Biochemist: The target is a type II toxin-antitoxin system RelE/ParE family toxin from a Poribacteria bacterium.

Its sequence is: MYELILTRNAERDLQRLDAKIQRQVRSKLERLCENCDEYPHQALKGPYKGKFKLPCGNYRAIYTYDKRTRTVEVTRIQHRSSVYERT

The starting minibinder is: MSRALRAAERFLATGDWAYRRRARREARRHGIEIPVRLLSSLILASAPDATSPRAQRMKRRAIRRVARHLGLA

Structural biologist: Every structure and effect on binding here is computed, a prediction model's judgment of the interface rather than a measurement.

Biochemist: Step 1 makes E33W, L44A and R54L in the binder. Loop residue E33 has no steady contact, L44 on helix 3 rests against target L4, L29 and E30, and R54 on helix 4 forms salt bridges with target E30 and E34. Would you keep this variant or drop it?

Structural biologist: Drop it; predicted binding suffers. The binder can no longer be placed confidently. Losing the leucine's bulk and the arginine's charge are both plausible causes.

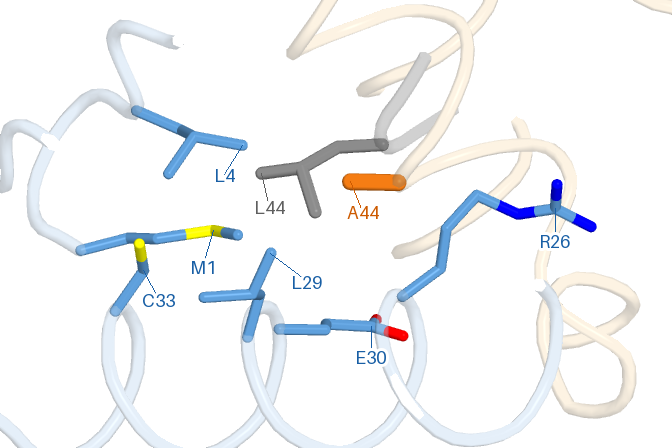
L44A laid onto the earlier pose, with the old side chain gray, the new one orange and target M1, L4, R26, L29, E30 and C33 blue. Dashes in these pictures mark polar contacts in a single prediction; the description keeps to bonds found in a majority of the models.

Biochemist: Step 2 is R28W, at a helix 2 position with no steady target contact. Upgrade or downgrade?

Structural biologist: A predicted downgrade, so the start remains our reference, the best design so far. No reliable pose emerges, and the contacts don't explain why.

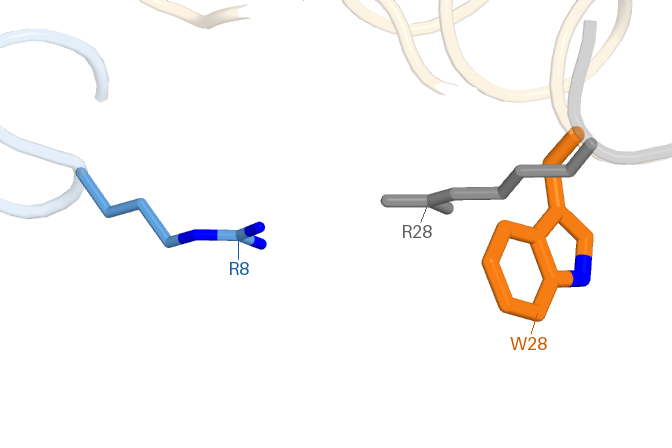
R28W laid onto the earlier pose, near target R8.

Biochemist: Step 3 combines R24E, V36R, D49E and A50R. V36 on helix 3 grazes target I5 and L6, while R24 on helix 2 and loop residues D49 and A50 lack steady partners. Is this an improvement?

Structural biologist: Yes, a large predicted improvement, and the new reference. R36 hydrogen-bonds to the target's L6 backbone, pairs with its E11 and lies against its R8 despite their like charges. E24 bridges to target R8, R50 to target E30, and E49 meets target R23. Complementary charges probably help, though no mutation can take sole credit.

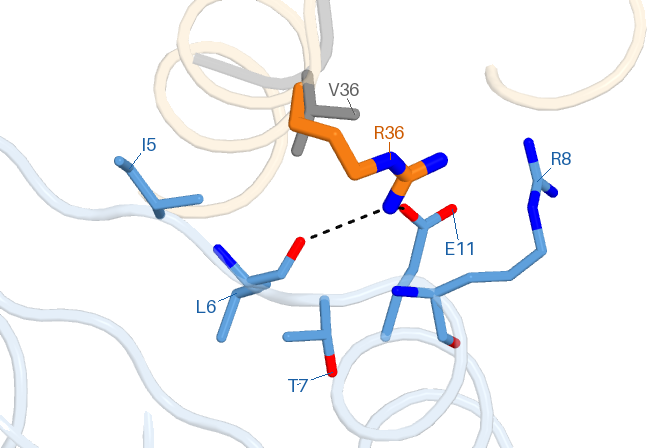
V36R beside target I5, L6, T7, R8 and E11.

Biochemist: Step 4 is M1P, R20H and M58R. The binder's M1 has no steady contact, R20 on helix 2 pairs with target E11, and M58 on helix 4 leans on target E30. Is the binder weaker?

Structural biologist: No, predicted binding is about unchanged, and the reference stays. H20 only brushes target E11, while R58 gains salt bridges to target E30 and E34. Gain and loss may cancel, or both may be minor.

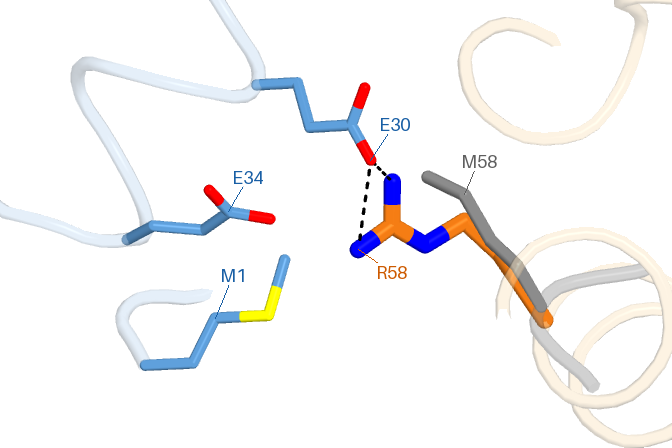
M58R with target M1, E30 and E34.

Biochemist: Step 5 joins M58R with R20D and E24R, replacing the partners of target E30, E11 and R8, respectively. Keep or drop?

Structural biologist: Drop it; modelled binding suffers badly. R58 again bridges to target E30 and E34, but R54 loses that E30. D20 holds no steady contact, and R24 pairs with target E11 instead of R8. The swapped charges on helix 2 probably fit this surface less well.

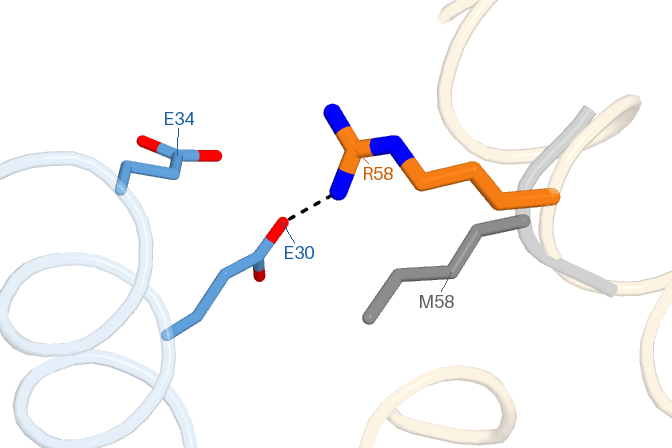
M58R with target E30 and E34.

Biochemist: Step 6 makes R21E, L44Y, E49D and R54P. R21 on helix 2 hydrogen-bonds to target Q15, L44 touches target L4, R26 and E30, E49 meets target R23, and R54 pairs with target E30 and E34. Upgrade or downgrade?

Structural biologist: A steep predicted downgrade. Y44 sits against target M1, L4 and E30, but E21 and D49 hardly reach their partners and P54 loses both salt bridges. Proline may also disturb helix 4.

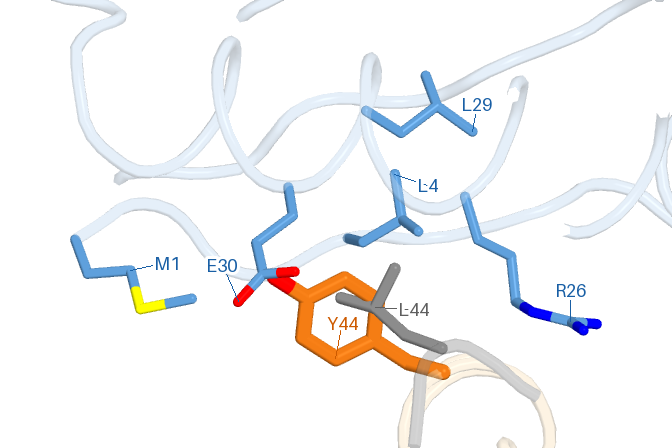
L44Y among target M1, L4, R26, L29 and E30.

Biochemist: Step 7 is I63L, on helix 4, with no steady target contact beforehand. Does it improve binding?

Structural biologist: No; computed binding is neither better nor worse, so the reference stands. L63 also lacks a partner, which probably makes this conservative swap easy to tolerate, although binder S46 loses its backbone hydrogen bond to target R26.

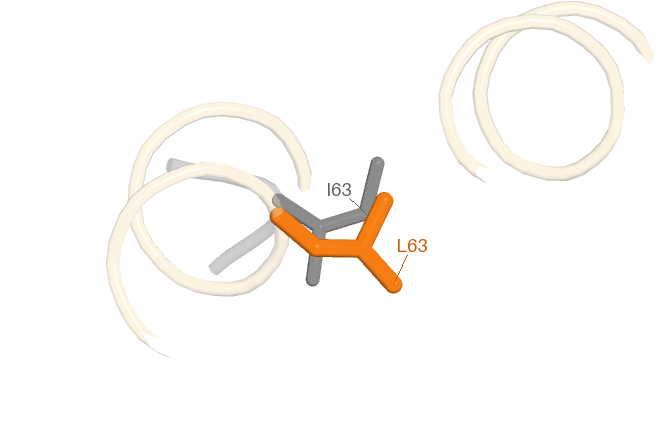
I63L, with no target residue close enough to draw.

Biochemist: Step 8 is R28I, R36I, L44F and R54I. R28 lies near target R8, R36 engages target L6, R8 and E11, L44 touches target L4, R26 and E30, and R54 bridges to target E30 and E34. Do these weaken the binder?

Structural biologist: Yes, it is predicted to be far weaker, with no dependable pose. Hydrophobic side chains cannot replace the salt bridges of R36 and R54, which is one likely cause.

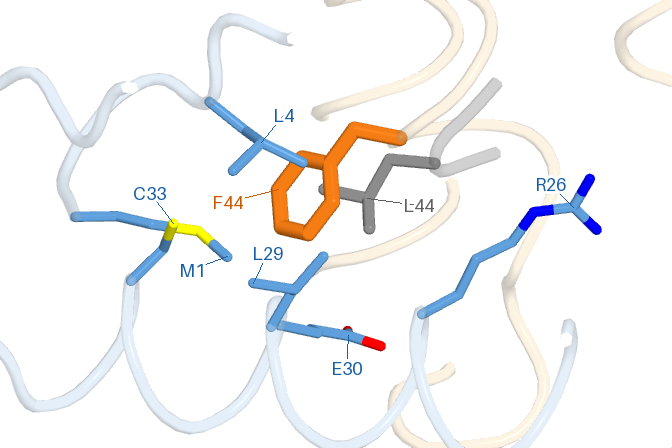
L44F with target M1, L4, R26, L29, E30 and C33.

Biochemist: Step 9 brings R28Q, R50Y and M58I. R28 sits by the like-charged target R8, while R50 pairs with target E30 and M58 rests on it. Would you keep this one?

Structural biologist: Drop it; predicted binding falls sharply. Q28 has no steady partner, Y50 and I58 merely skim target E30, and L44 loses it too. Loosening the hold on that glutamate seems to outweigh any relief from repulsion.

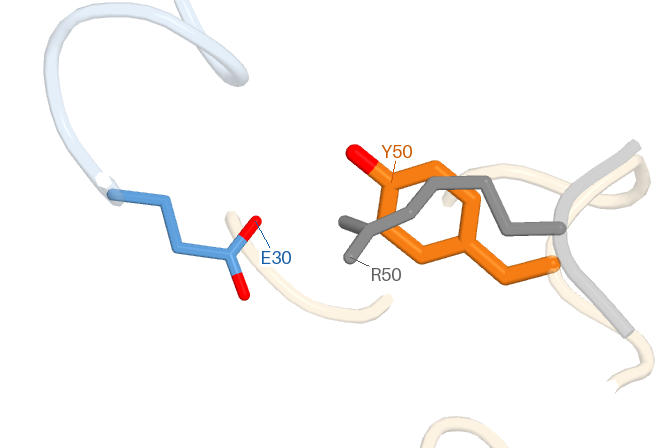
R50Y beside target E30.

Biochemist: Step 10 is R21Q, E24Y, S46R and M58H. R21 bonds to target Q15, E24 pairs with target R8, loop residue S46 has its backbone bond to target R26, and M58 touches target E30. Upgrade or downgrade?

Structural biologist: A large computed downgrade. R46 keeps the backbone bond and adds a hydrogen bond to target Q22, but puts positive charge beside target R26. Y24 loses the salt bridge, and Q21 and H58 make only glancing contact. Repulsion and lost contacts may both contribute.

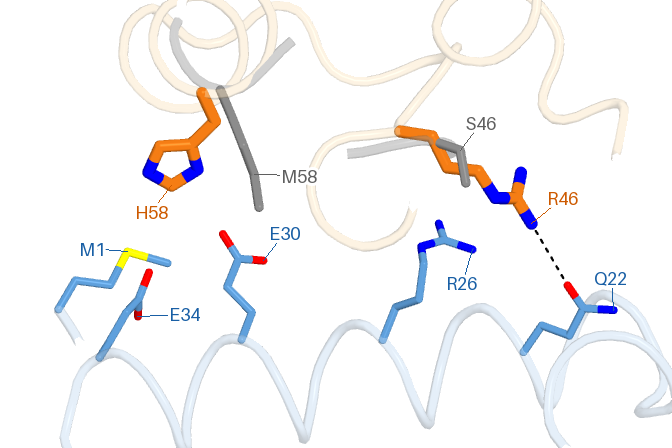
S46R and M58H with target M1, Q22, R26, E30 and E34.

Biochemist: Step 11 is A47G, at a loop residue that just brushes target R26. Is that an improvement?

Structural biologist: Yes, a predicted improvement, and it becomes the reference. G47 touches that arginine just as lightly, so its contacts don't explain the gain. Perhaps glycine's flexibility lets the loop settle more comfortably.

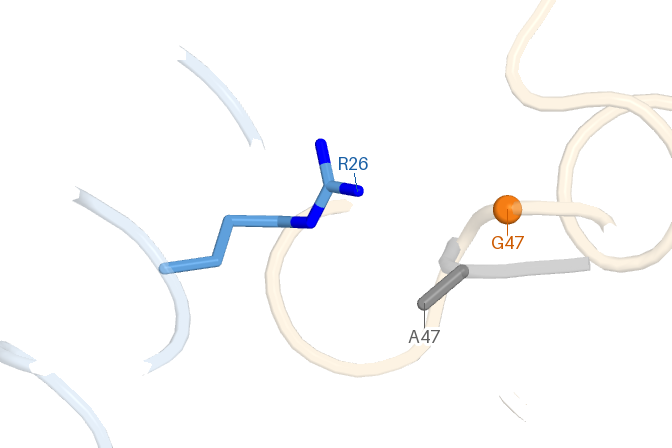
A47G near target R26.

Biochemist: Step 12 makes R36V, E49Q and M58Q. R36 engages target L6, R8 and E11, E49 touches target R23 and now pairs with target R26, and M58 leans on target E30. Is binding weaker?

Structural biologist: Yes, weaker in the prediction. V36 rests only on target I5, while Q49 and Q58 hydrogen-bond to target R23 and E30, respectively. These neutral contacts apparently cannot replace the lost salt bridges and backbone bond.

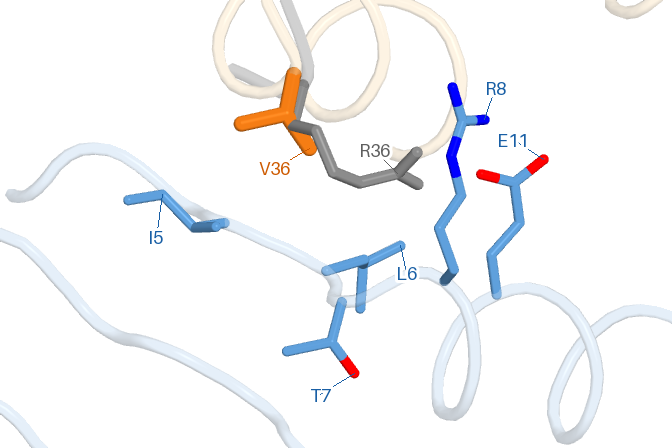
R36V beside target I5, L6, T7, R8 and E11.

Biochemist: Step 13 is W17Y, E24H, R28H and R54M. W17 on helix 2 covers target E11, L14 and Q15 and hydrogen-bonds to target Q22. E24 has no steady partner in this reference, R28 is near target R8, and R54 pairs with target E30 and E34. Keep or drop?

Structural biologist: Drop it; expected binding suffers greatly. Y17 retains target E11 and Q15 but loses L14 and Q22, neither histidine finds a partner, and M54 scarcely reaches the glutamates. I suspect the smaller ring and the missing salt bridges.

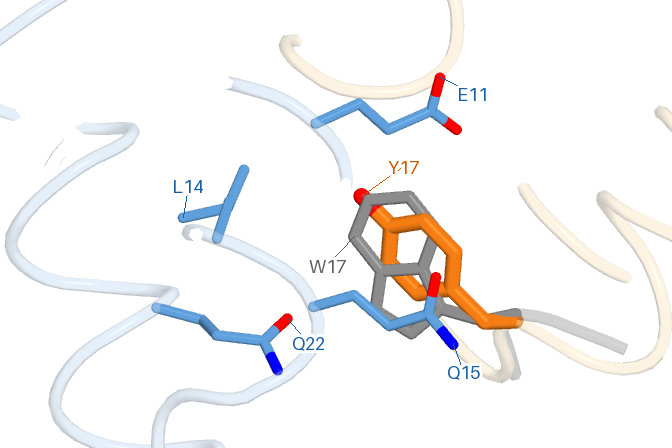
W17Y with target E11, L14, Q15 and Q22.

Biochemist: Step 14 combines W17S, S46W, R54K and R65K. W17 covers that same patch, S46 bonds to target R26, R54 pairs with target E30 and E34, and R65 on helix 4 with target E3. Upgrade or downgrade?

Structural biologist: A severe predicted downgrade. Both lysines preserve the salt bridges, and W46 keeps the backbone bond while lying against target R26. S17 only grazes target Q15, so losing that tryptophan is the likeliest cause, though it isn't isolated.

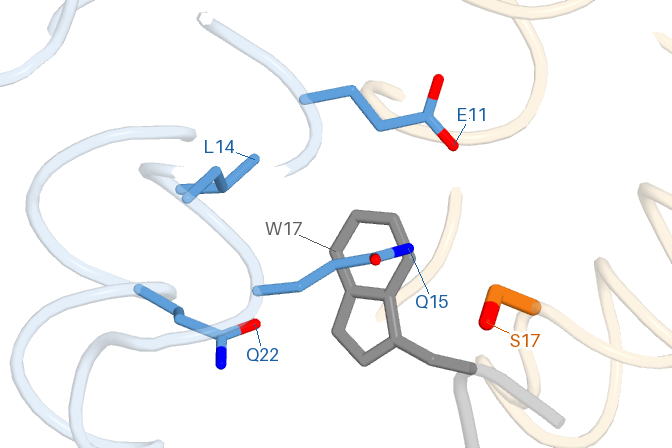
W17S with target E11, L14, Q15 and Q22.

Biochemist: Step 15 is S40F. This helix 3 serine sits against target I5 and hydrogen-bonds to the target's L6 backbone. Does binding improve?

Structural biologist: No, the prediction is a major regression. F40 touches target L4, I5, L6 and E11, but the hydrogen bond is gone, and R20 and R37 lose packing. A small polar side chain probably lets the helix approach the target strand in a way the ring cannot.

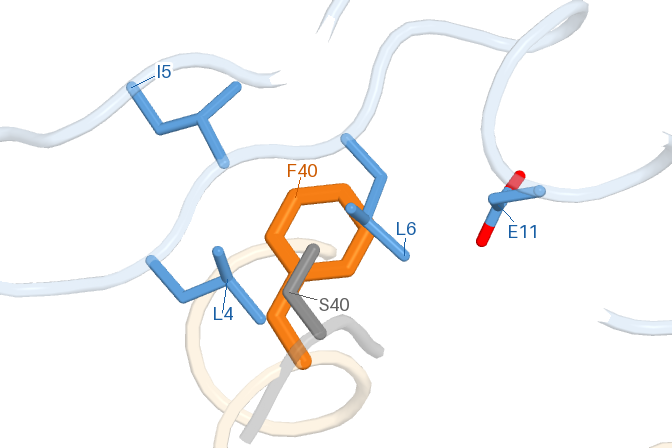
S40F against target L4, I5, L6 and E11.

Biochemist: Step 16 makes R20S, S40A and E49I. R20 pairs with target E11, S40 bonds to that strand, and E49 engages target R23 and R26. Is this a weaker binder?

Structural biologist: Yes, much weaker as modelled, with no trustworthy placement. Alanine lacks the serine's hydroxyl, but two salt-bridging residues go as well, so the blame may be shared.

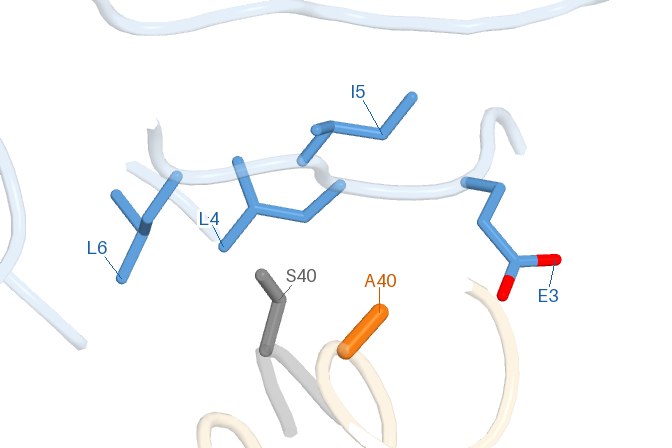
S40A laid onto the earlier pose, beside target E3, L4, I5 and L6.

Biochemist: Step 17 is I43E, on helix 3, where isoleucine contacts target L6 and E11. Keep or drop?

Structural biologist: Drop it; predicted binding suffers heavily. E43 reaches target L6, L14 and R26, even forming a salt bridge with the arginine, while W17 loses its bond to target Q22. Burying a charge beside leucines probably costs more than the bridge repays.

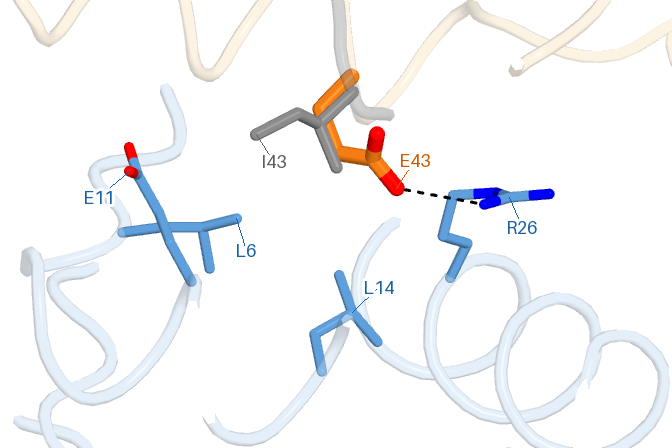
I43E among target L6, E11, L14 and R26.

Biochemist: Step 18 is R20L, I43F and I63L. R20 pairs with target E11, I43 touches target L6 and E11, and I63 has no steady partner. Upgrade or downgrade?

Structural biologist: A predicted upgrade, and the new reference. F43 nestles against target L6, L14 and R26, L20 only skims target E11, and L63 remains unengaged. E24 regains target R8, though it also nears the like-charged target E11. The ring plausibly suits the leucines better than glutamate does. I63L alone looks neutral, but the other mutations can't be separated.

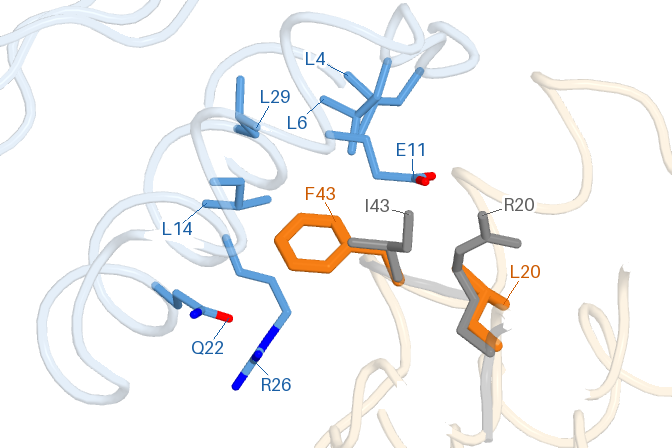
I43F and R20L with target L4, L6, E11, L14, Q22, R26 and L29.

Biochemist: Step 19 is R50S. This loop arginine lies against target R26, despite the like charge, and pairs with target E30. Is it an improvement?

Structural biologist: No, a predicted regression. S50 has no steady contact, suggesting that the salt bridge and packing are worth more than the repulsion costs.

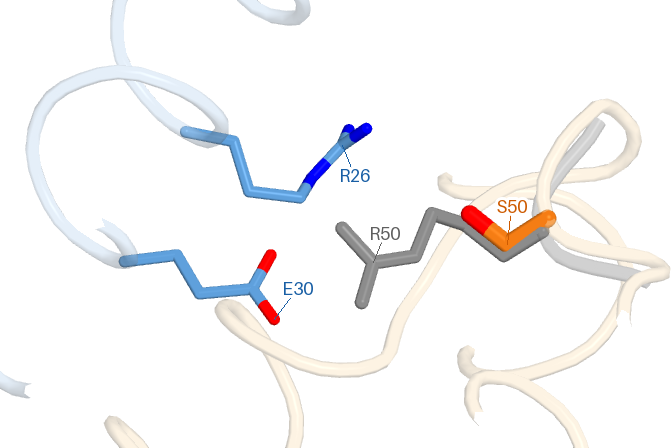
R50S near target R26 and E30.

Biochemist: Which design comes out best overall?

Structural biologist: The step 18 variant, which carries R20L, R24E, V36R, I43F, A47G, D49E, A50R and I63L. It has a confidently modelled interface and is predicted to bind far better than the start.

Its sequence is: MSRALRAAERFLATGDWAYLRRAEREARRHGIEIPRRLLSSLFLASGPERTSPRAQRMKRRALRRVARHLGLA

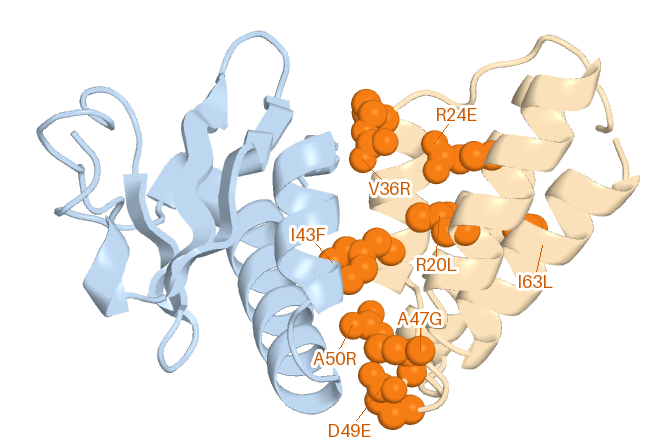
The final complex, with the target pale blue, the binder pale orange and side chains that differ from the start as orange spheres.

Biochemist: So what does this target want from a binder?

Structural biologist: The predictions favor a hydrophobic center, with binder F43 and L44 against the target's leucines and W17 spanning target L14, Q15 and Q22. Alongside, they favor a small hydrogen-bonding residue at 40 and arginine at 36, both reaching the target's L6 backbone.

Around that center, they favor complementary charges: positive at binder positions 36, 50, 54 and 65 for the target's glutamates, and negative at 24 and 49 for target R8 and R26. Glycine is preferred at loop position 47.

They disfavor a bulky ring at 40, negative charge at 43, serine at 50 and, for unclear reasons, tryptophan at 28. Shrinking W17 or removing the charge from R36 or R54 also looks costly, though that evidence comes only from combined mutations.